# Shaping a nanobody against a bacterial DUF7689 domain

The target, a bacterial DUF7689 domain-containing protein (possibly just one domain of it): MESLVEVFGGLDYEPCGNNGLESGFEKIALYERDGRFEHAALQTSTGRWRSKMGEGPVIEHPSPESLADGMYGNPTILMRRRRG

The starting nanobody: QVQLQESGGGLVQAGGSLRLSCTASGRTSGIIAAGWFRQAPGKEREFVATVVLAVGITDYADSVKGRFTISRDNAKNTVYLQMNSLKPEDTAVYYCAASTYHDAKSVSDFAYWGQGTQVTVSS

The predicted pose of the binder on its target:
Amino acid sequence: MESLVEVFGGLDYEPCGNNGLESGFEKIALYERDGRFEHAALQTSTGRWRSKMGEGPVIEHPSPESLADGMYGNPTILMRRRRG
Amino acid sequence: QVQLQESGGGLVQAGGSLRLSCTASGRTSGIIAAGWFRQAPGKEREFVATVVLAVGITDYADSVKGRFTISRDNAKNTVYLQMNSLKPEDTAVYYCAASTYHDAKSVSDFAYWGQGTQVTVSS
């Protein structure tokens, strides 16, 4: 089964070290729990982040760290892709 | 290039339900999100719903929240729009669209479009 890192790498995402807005880029955060990446948060155009909470709602949160140490573990990888 | 084909439109009485389908064929590389837009006569094309295909993150226009549900079946390259509690105001041509951006909501964010399917909700 293909990991989230592999999926987003195949969509031209590359690792990055900063969760802030970068002109010309869009970002994702991948959460690791028990050695697996099972959740992604997606950066919006305002610099906030969206997460799908399992079978629950999509929520908006201020940073990847606001969901750290929870049901999805920790946001250990940031990736970015150029916006067109 | 990708080709998108909608189906499932038709005539329904207010309060009824319809399910739209959109199937992708051809080259889908780089596509991360799919969505639905609609255009009523004399109005601009407006955002209805999106889904980020790899992770299932959805977003909805306020006017359809709680009534419409977008879903995807990645194995079939198909996206669905379940429309419940339909109102005459939902009457429009519904367009499937695809984007290379994960935070796509404007018409200009979507590079690929289907030809549309008519939904008519009678009172």

The site on the target combines a helical stretch bearing L4, V7, F8 and L11 with strand residues E26 to I28, A40 to T44, R50 to K52, V58 and R81. Loops add Y13, S45, R83 and G84, so the surface mixes greasy and charged groups.

All structures and binding outcomes here are computed predictions, not measurements. Numbering runs sequentially along each chain rather than by an antibody scheme. Every swap is made in the nanobody, usually in its binding loops, CDR1 to CDR3, and each candidate is compared with the current lead, initially the starting design.

## 1. What does D109W do in CDR3?

This swap is predicted to be harmful. It trades a small acid for a large aromatic ring, but neither the starting design nor the candidate settles into a reliable pose, so contacts cannot explain the difference. D109 stays.

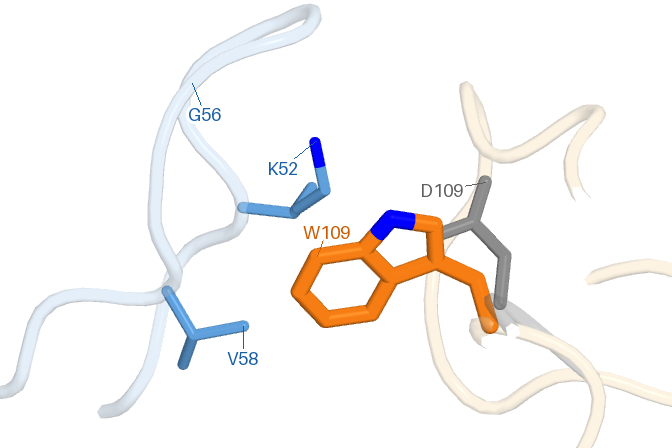
D109W near target K52, G56 and V58, with the old binder overlaid on the new pose, the old side chain gray, the new one orange and target residues blue. The close-ups each come from a single predicted structure, whose polar contacts are dashed; the discussion ignores those that don't recur across predictions.

## 2. How does I32V fare in CDR1?

Predicted affinity increases, and this candidate becomes the current lead. A credible pose emerges, with V32 resting against the target's L11 and both CDR2 and CDR3 engaging the site. Valine keeps isoleucine's branched, nonpolar character with one carbon fewer, which may simply fit better beside the helix.

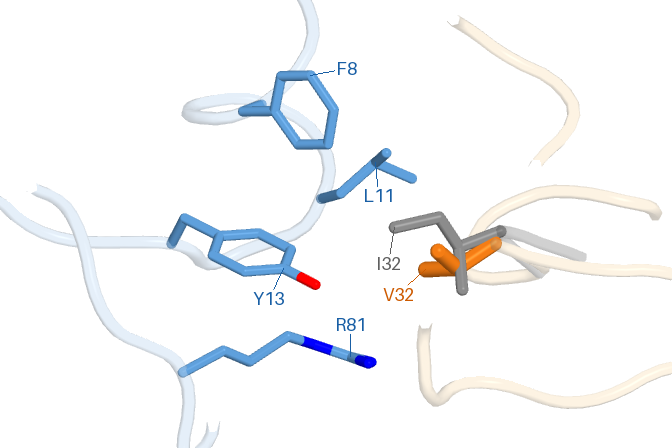
I32V beside target F8, L11, Y13 and R81.

## 3. What follows from A54G, I57L, T58V and D109L together?

The set is predicted to diminish binding greatly, leaving no dependable pose. In the lead's CDR2, A54 leans on target F8, I57 covers target L42, R50 to K52 and V58, and T58 only grazes the surface. D109 forms a salt bridge with target R83. Glycine removes a packing methyl group and L109 cannot pair with arginine, but no single swap can be blamed.

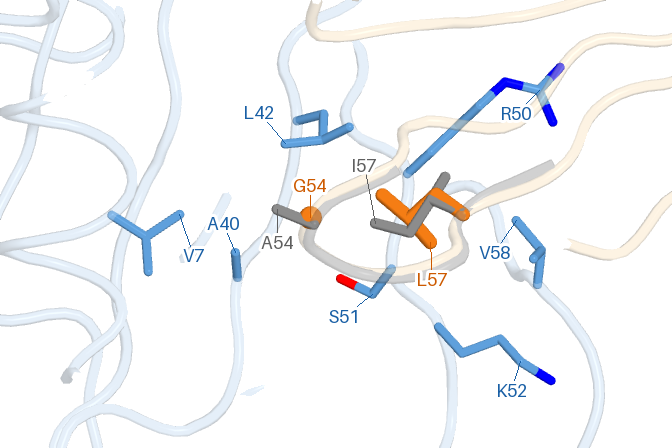
I57L and A54G overlaid on the earlier pose, with target V7, A40, L42, R50 and V58.

## 4. What happens with G30D in CDR1?

Predicted affinity decreases. G30 only brushes the target's L11 and R81, whereas the new aspartate lands near the target's D12. Repulsion between the two acids is a plausible cost in this pose.

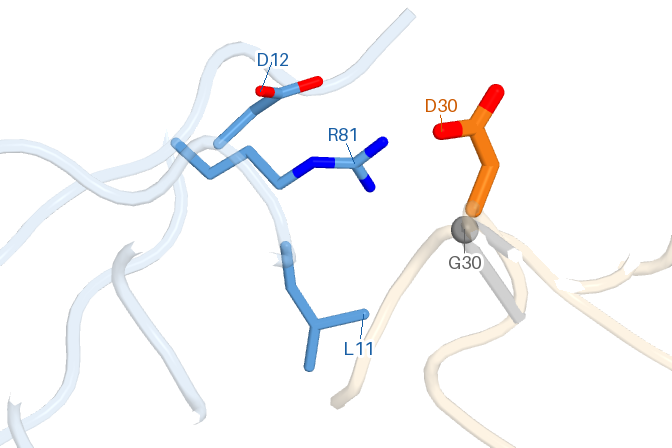
G30D with target L11, D12 and R81.

## 5. How do G30R, I31L, H102L and K105Y perform as a group?

They are predicted to be very harmful, and the pose becomes uncertain. In the lead, G30 and I31 hardly reach the target and K105 has no stable partner. H102 is deeply involved, packing against target Y13, E26, K27 and L42 and hydrogen bonding to Y13 and the backbones of K27 and Q43. Leucine cannot make those side-chain bonds, though the other swaps may matter as much.

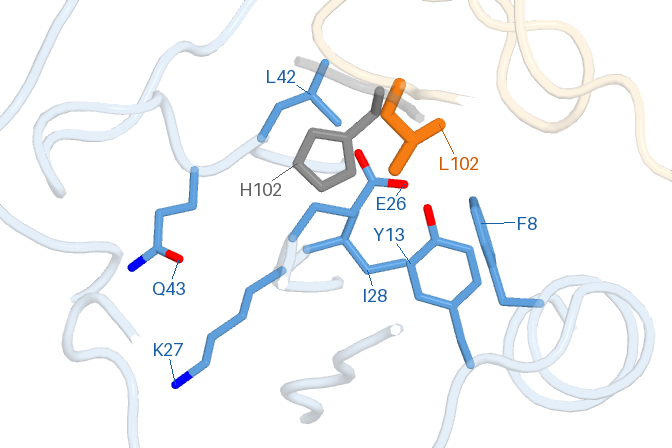
H102L among target F8, Y13, E26, K27, I28, L42 and Q43.

## 6. What comes of pairing T100L with H102L?

This CDR3 pair is predicted to diminish binding, although a pose survives. L100 keeps threonine's backbone hydrogen bond to target R81. L102 packs against target Y13, E26, I28 and L42 and retains the backbone bond to E26, but gives up histidine's other hydrogen bonds.

Elsewhere, the nanobody's V55 gains target A40, while its Y101 loses a hydrogen bond to the backbone of target G84. The lost bonds may outweigh the new packing in this candidate.

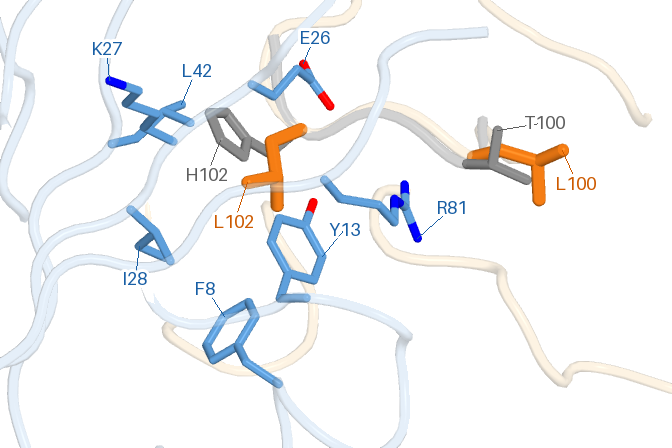
H102L and T100L with target Y13, E26, I28, L42 and R81.

## 7. What is the effect of G30E, I57E, Y101E and D103E?

Predicted affinity decreases steeply, with no trustworthy pose. Glutamate replaces the nonpolar I57 and the ring of Y101, which lies against target R83 and G84. It also lengthens D103, which sits on target T44, and adds charge at position 30. Losing two packing side chains could explain the result, but the effects cannot be separated.

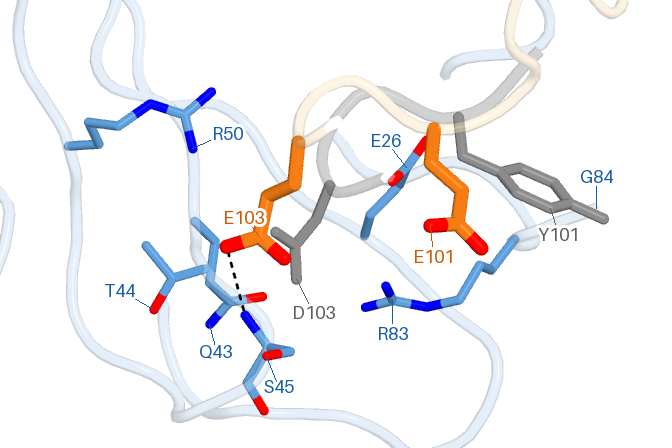
D103E and Y101E near target E26, T44, S45, R83 and G84.

## 8. Where do T100Y and D103S take the design?

Together they are predicted to be strongly harmful, and no clear pose remains. T100 bonds to target R81 through its backbone, so a tyrosine ring might add little but crowding. D103 bonds through its backbone to target E26 and R83, and also hydrogen bonds to the backbone of target S45. A shorter, neutral serine may not reach S45, though either swap could be responsible.

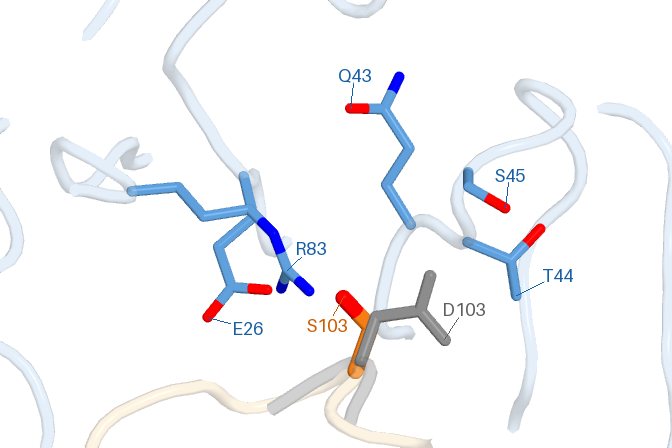
D103S overlaid on the earlier pose, with target E26, Q43, T44, S45 and R83.

## 9. What does H102N do alone?

It is predicted to diminish binding sharply, and the model no longer places the nanobody with confidence. Asparagine can hydrogen bond, but offers less surface than histidine to the target's Y13 and L42. Since leucine preserves a pose in candidate 6, filling this pocket seems to count for more than polarity alone.

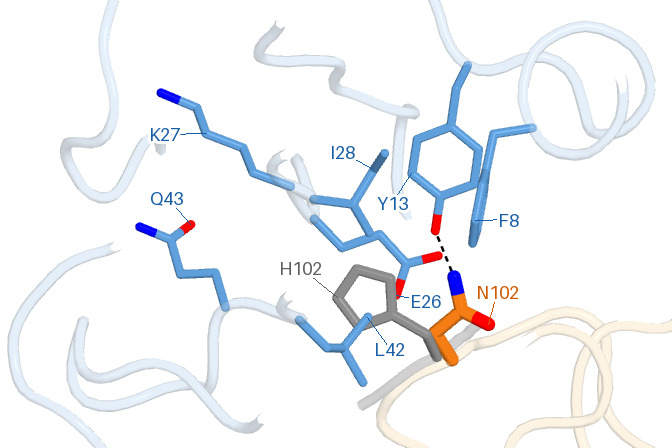
H102N with target Y13, E26, K27, L42 and Q43.

## 10. How does the combination of Y101L and D109P fare?

A large decrease in predicted affinity follows, along with loss of a reliable pose. Leucine lacks the flat ring and hydroxyl that Y101 presents to target R83 and G84. Proline removes the charge that pairs with R83 and constrains the CDR3 backbone. Both swaps plausibly loosen the hold on the same arginine.

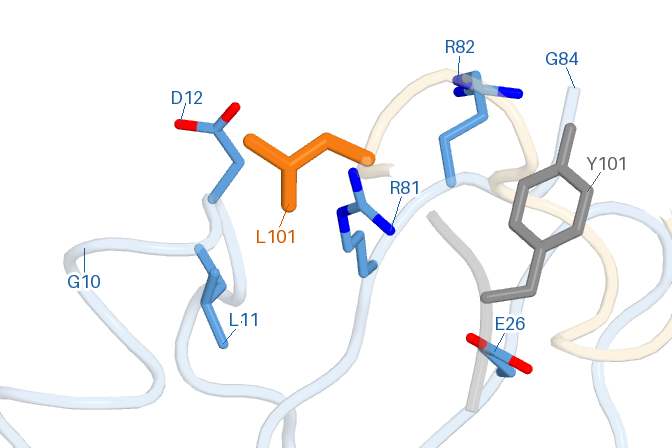
Y101L overlaid on the earlier pose, near target E26, R81, R82 and G84.

## 11. What results from I57K with T100W?

This candidate is predicted to be highly harmful, and its placement is unresolved. Lysine brings a positive charge to where I57 packs beside the target's R50 and K52. Tryptophan adds great bulk at a position that bonds through its backbone. Repulsion, crowding or both could be at work.

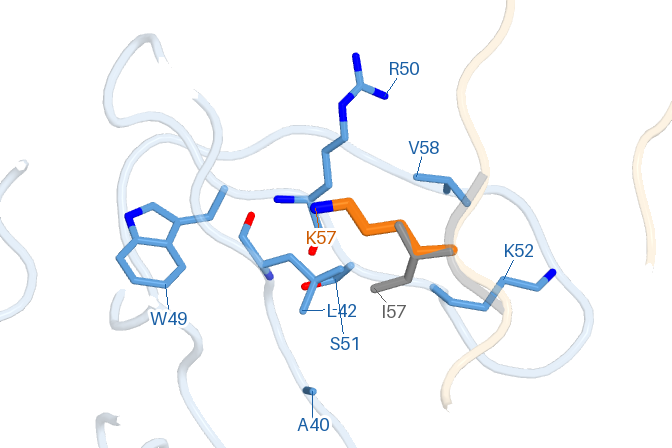
I57K overlaid on the earlier pose, with target L42, R50, S51, K52 and V58.

## 12. What about D103N by itself?

Predicted affinity decreases dramatically, and no convincing pose is found. Asparagine is nearly the same size as aspartate, but neutral, with one oxygen replaced by a hydrogen bond donor. This suggests that the carboxylate matters, perhaps as an acceptor for the backbone of target S45.

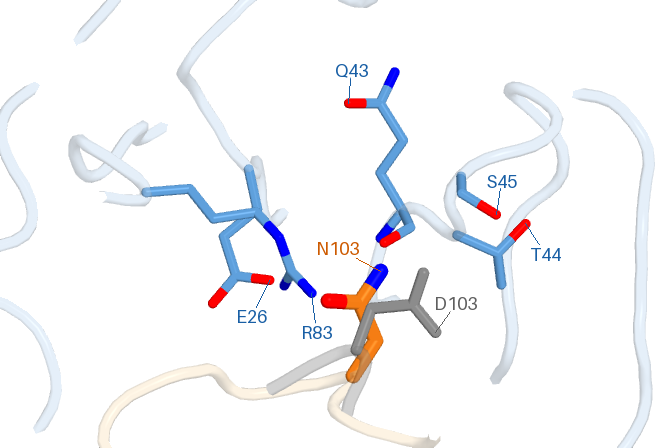
D103N overlaid on the earlier pose, beside target E26, T44, S45 and R83.

## 13. What do G30D, H102L, D103E and V107T do together?

The set is predicted to boost binding, and all four swaps enter the current lead. L102 trades histidine's side-chain hydrogen bonds for packing that includes target I28. E103 keeps the negative charge and all of aspartate's contacts. D30 only skims target L11, without the close approach to D12 seen earlier, and position 107 still has no lasting contact.

The nanobody's V55 gains target A40, while V52, I57 and Y101 each lose an interaction. The contacts do not clearly explain the gain, and no one swap earns the credit. G30D is predicted to be harmful alone, so context evidently matters.

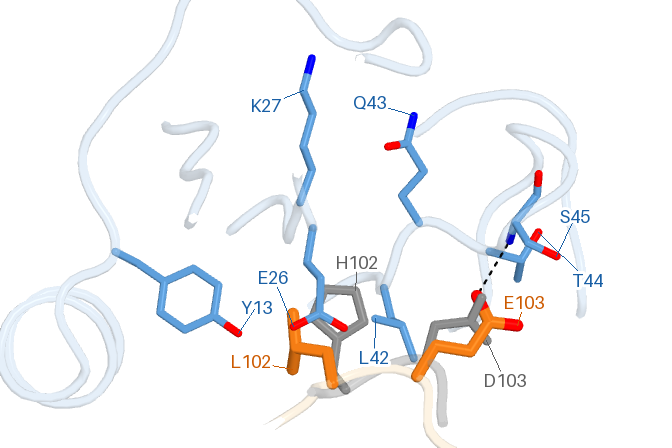
H102L and D103E with target Y13, E26, L42, T44 and S45.

## 14. How does V32R fare in CDR1?

Arginine here is predicted to be severely harmful, leaving the pose in doubt. It replaces valine's compact contact with target L11 by a long, charged chain near target R81. With valine also favored over isoleucine, the position appears to suit something small and nonpolar.

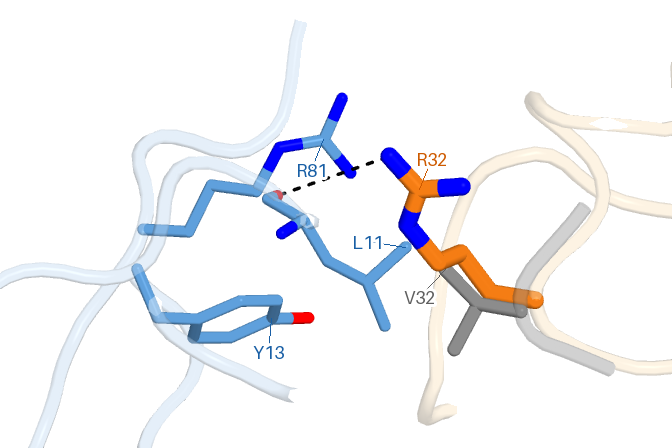
V32R near target L11, Y13 and R81.

## 15. What follows from T58V, T100Q, E103T and D109K?

Predicted affinity decreases greatly, and the candidate has no secure pose. The nanobody's T58 is peripheral and T100 bonds through its backbone, so the acids are likelier suspects. E103T removes the carboxylate by target S45, and D109K turns the partner of target R83 into a like charge. Neither is isolated here.

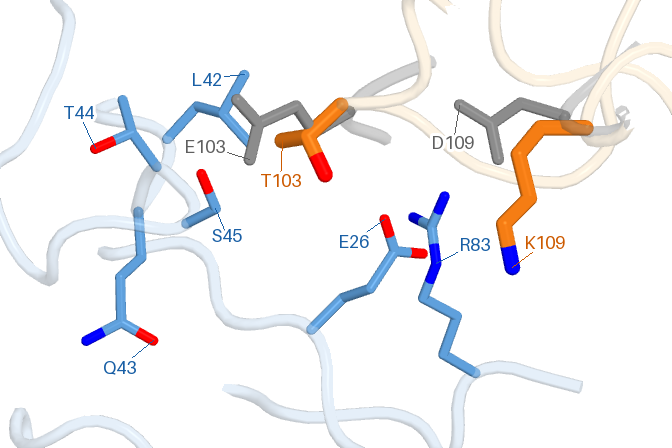
E103T and D109K overlaid on the earlier pose, with target E26, T44, S45 and R83.

## 16. What happens with D30E, G56I, Y101G and E103K?

These swaps are predicted to diminish binding drastically, with no well-defined pose. In the lead, D30 and G56 make only glancing contact with target L11 and K52, respectively. Y101G strips the ring from target R83 and G84, while E103K reverses the charge beside target T44 and S45. The two CDR3 swaps are plausible causes, though added bulk at 56 may contribute.

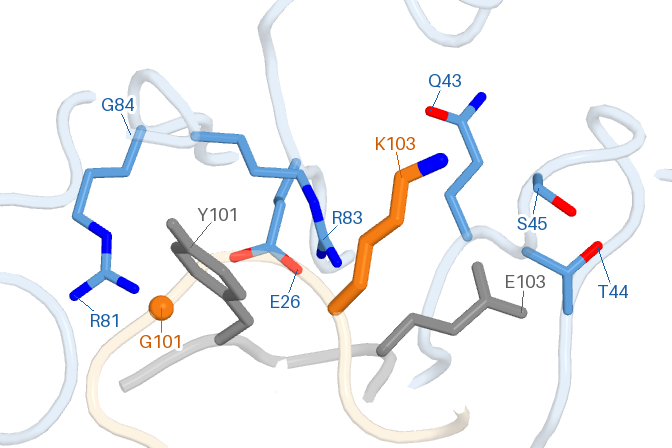
E103K and Y101G overlaid on the earlier pose, with target T44, S45, R83 and G84.

## 17. What does I57D do in CDR2?

It is predicted to be harmful, though the nanobody stays docked. I57 packs against target A41, L42 and R50. Aspartate keeps L42, touches target V58 and forms a salt bridge with R50, but loses A41.

Other contacts shift too. The nanobody's V52 and V55 gain target L42, but V55 leaves A40, D59 stops packing on R50, L102 leaves I28, and D30 approaches the target's acidic D12. The new salt bridge apparently cannot pay for this rearrangement.

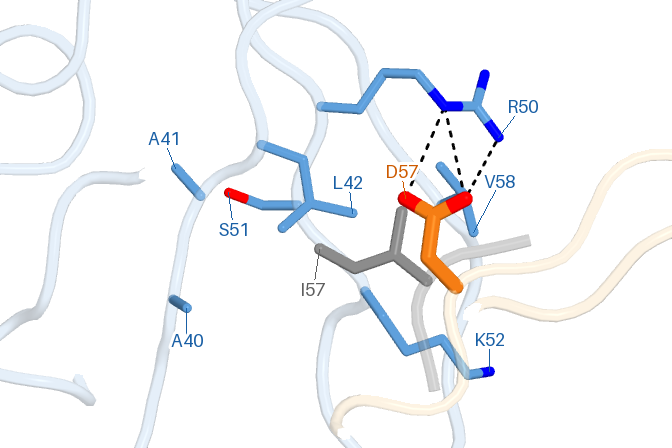
I57D among target A40, A41, L42, R50 and V58.

## 18. How does V52R perform in CDR2?

Predicted affinity decreases sharply, and the pose can no longer be trusted. V52 makes only slight contact with target L42, but faces a greasy area that includes target F8 and I28. A long, charged side chain probably finds neither room nor a partner there.

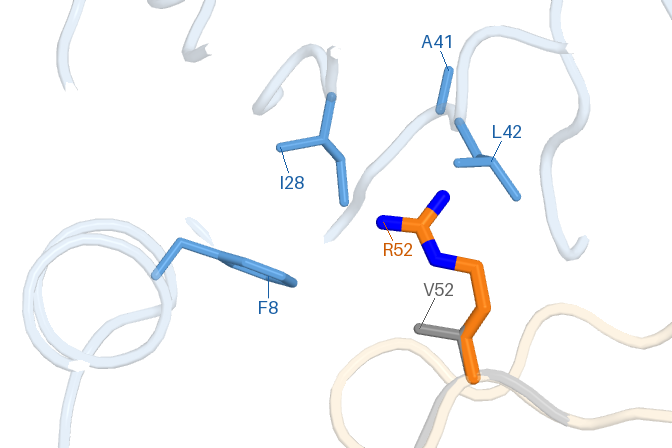
V52R overlaid on the earlier pose, with target F8, I28, A41 and L42.

## 19. What comes of A33S with T100L?

The pair is predicted to be helpful, and both swaps are kept. Position 33 in CDR1 has no steady target contact before or after, and L100 preserves the backbone bond to target R81. Meanwhile, L102 loses its packing on target L42, and E103 its backbone bond to target E26. The contacts do not explain the gain; a change in loop shape is one possibility.

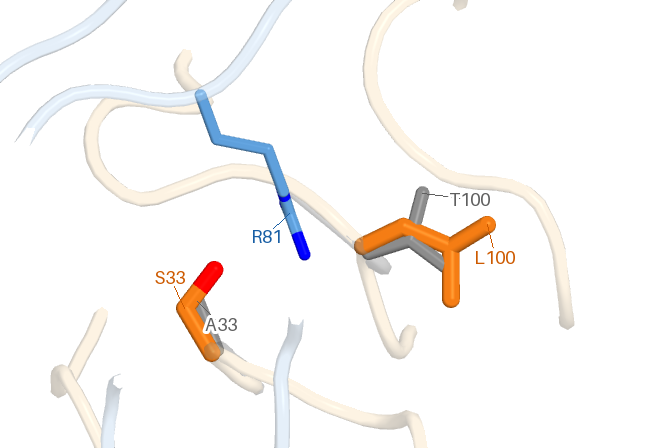
T100L and A33S with target R81.

## What does this target want from a binder?

Candidate 19 is the best overall, carrying G30D, I32V, A33S, T100L, H102L, D103E and V107T. Its predicted affinity is far above that of the start, although the modelled interface is only moderately confident.

Its sequence: QVQLQESGGGLVQAGGSLRLSCTASGRTSDIVSAGWFRQAPGKEREFVATVVLAVGITDYADSVKGRFTISRDNAKNTVYLQMNSLKPEDTAVYYCAASLYLEAKSTSDFAYWGQGTQVTVSS

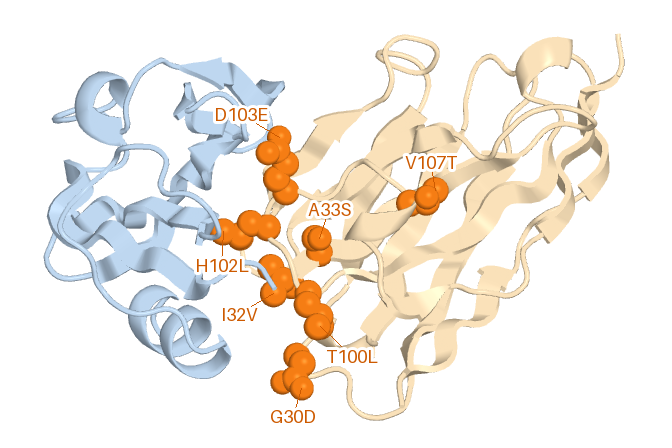
The final complex, with the target pale blue, the binder pale orange and side chains that differ from the start as orange spheres.

The predictions favor compact nonpolar side chains along the target's helix: V32 against L11, A54 against F8, and V55 against L4, F8 and A40. On the strands, they prefer isoleucine to aspartate at binder position 57, covering target A41, L42 and R50, with the binder's D59 supplying a salt bridge to R50.

In CDR3, they favor enough bulk at 102 to fill the pocket formed by target F8, Y13, E26 and I28, with leucine or histidine serving depending on context. Position 103 appears to need an acid beside target T44 and S45. Y101 and D109 engage target R83, and L100 bonds to R81 through its backbone, though the evidence for preferring these three comes mostly from combined swaps.

The predictions disfavor arginine at 32 or 52, asparagine at 102, and loss of the negative charge at 103. Large aromatics at 100 appear only in poorly rated combinations, and an acid at 30 seems best kept clear of the target's D12.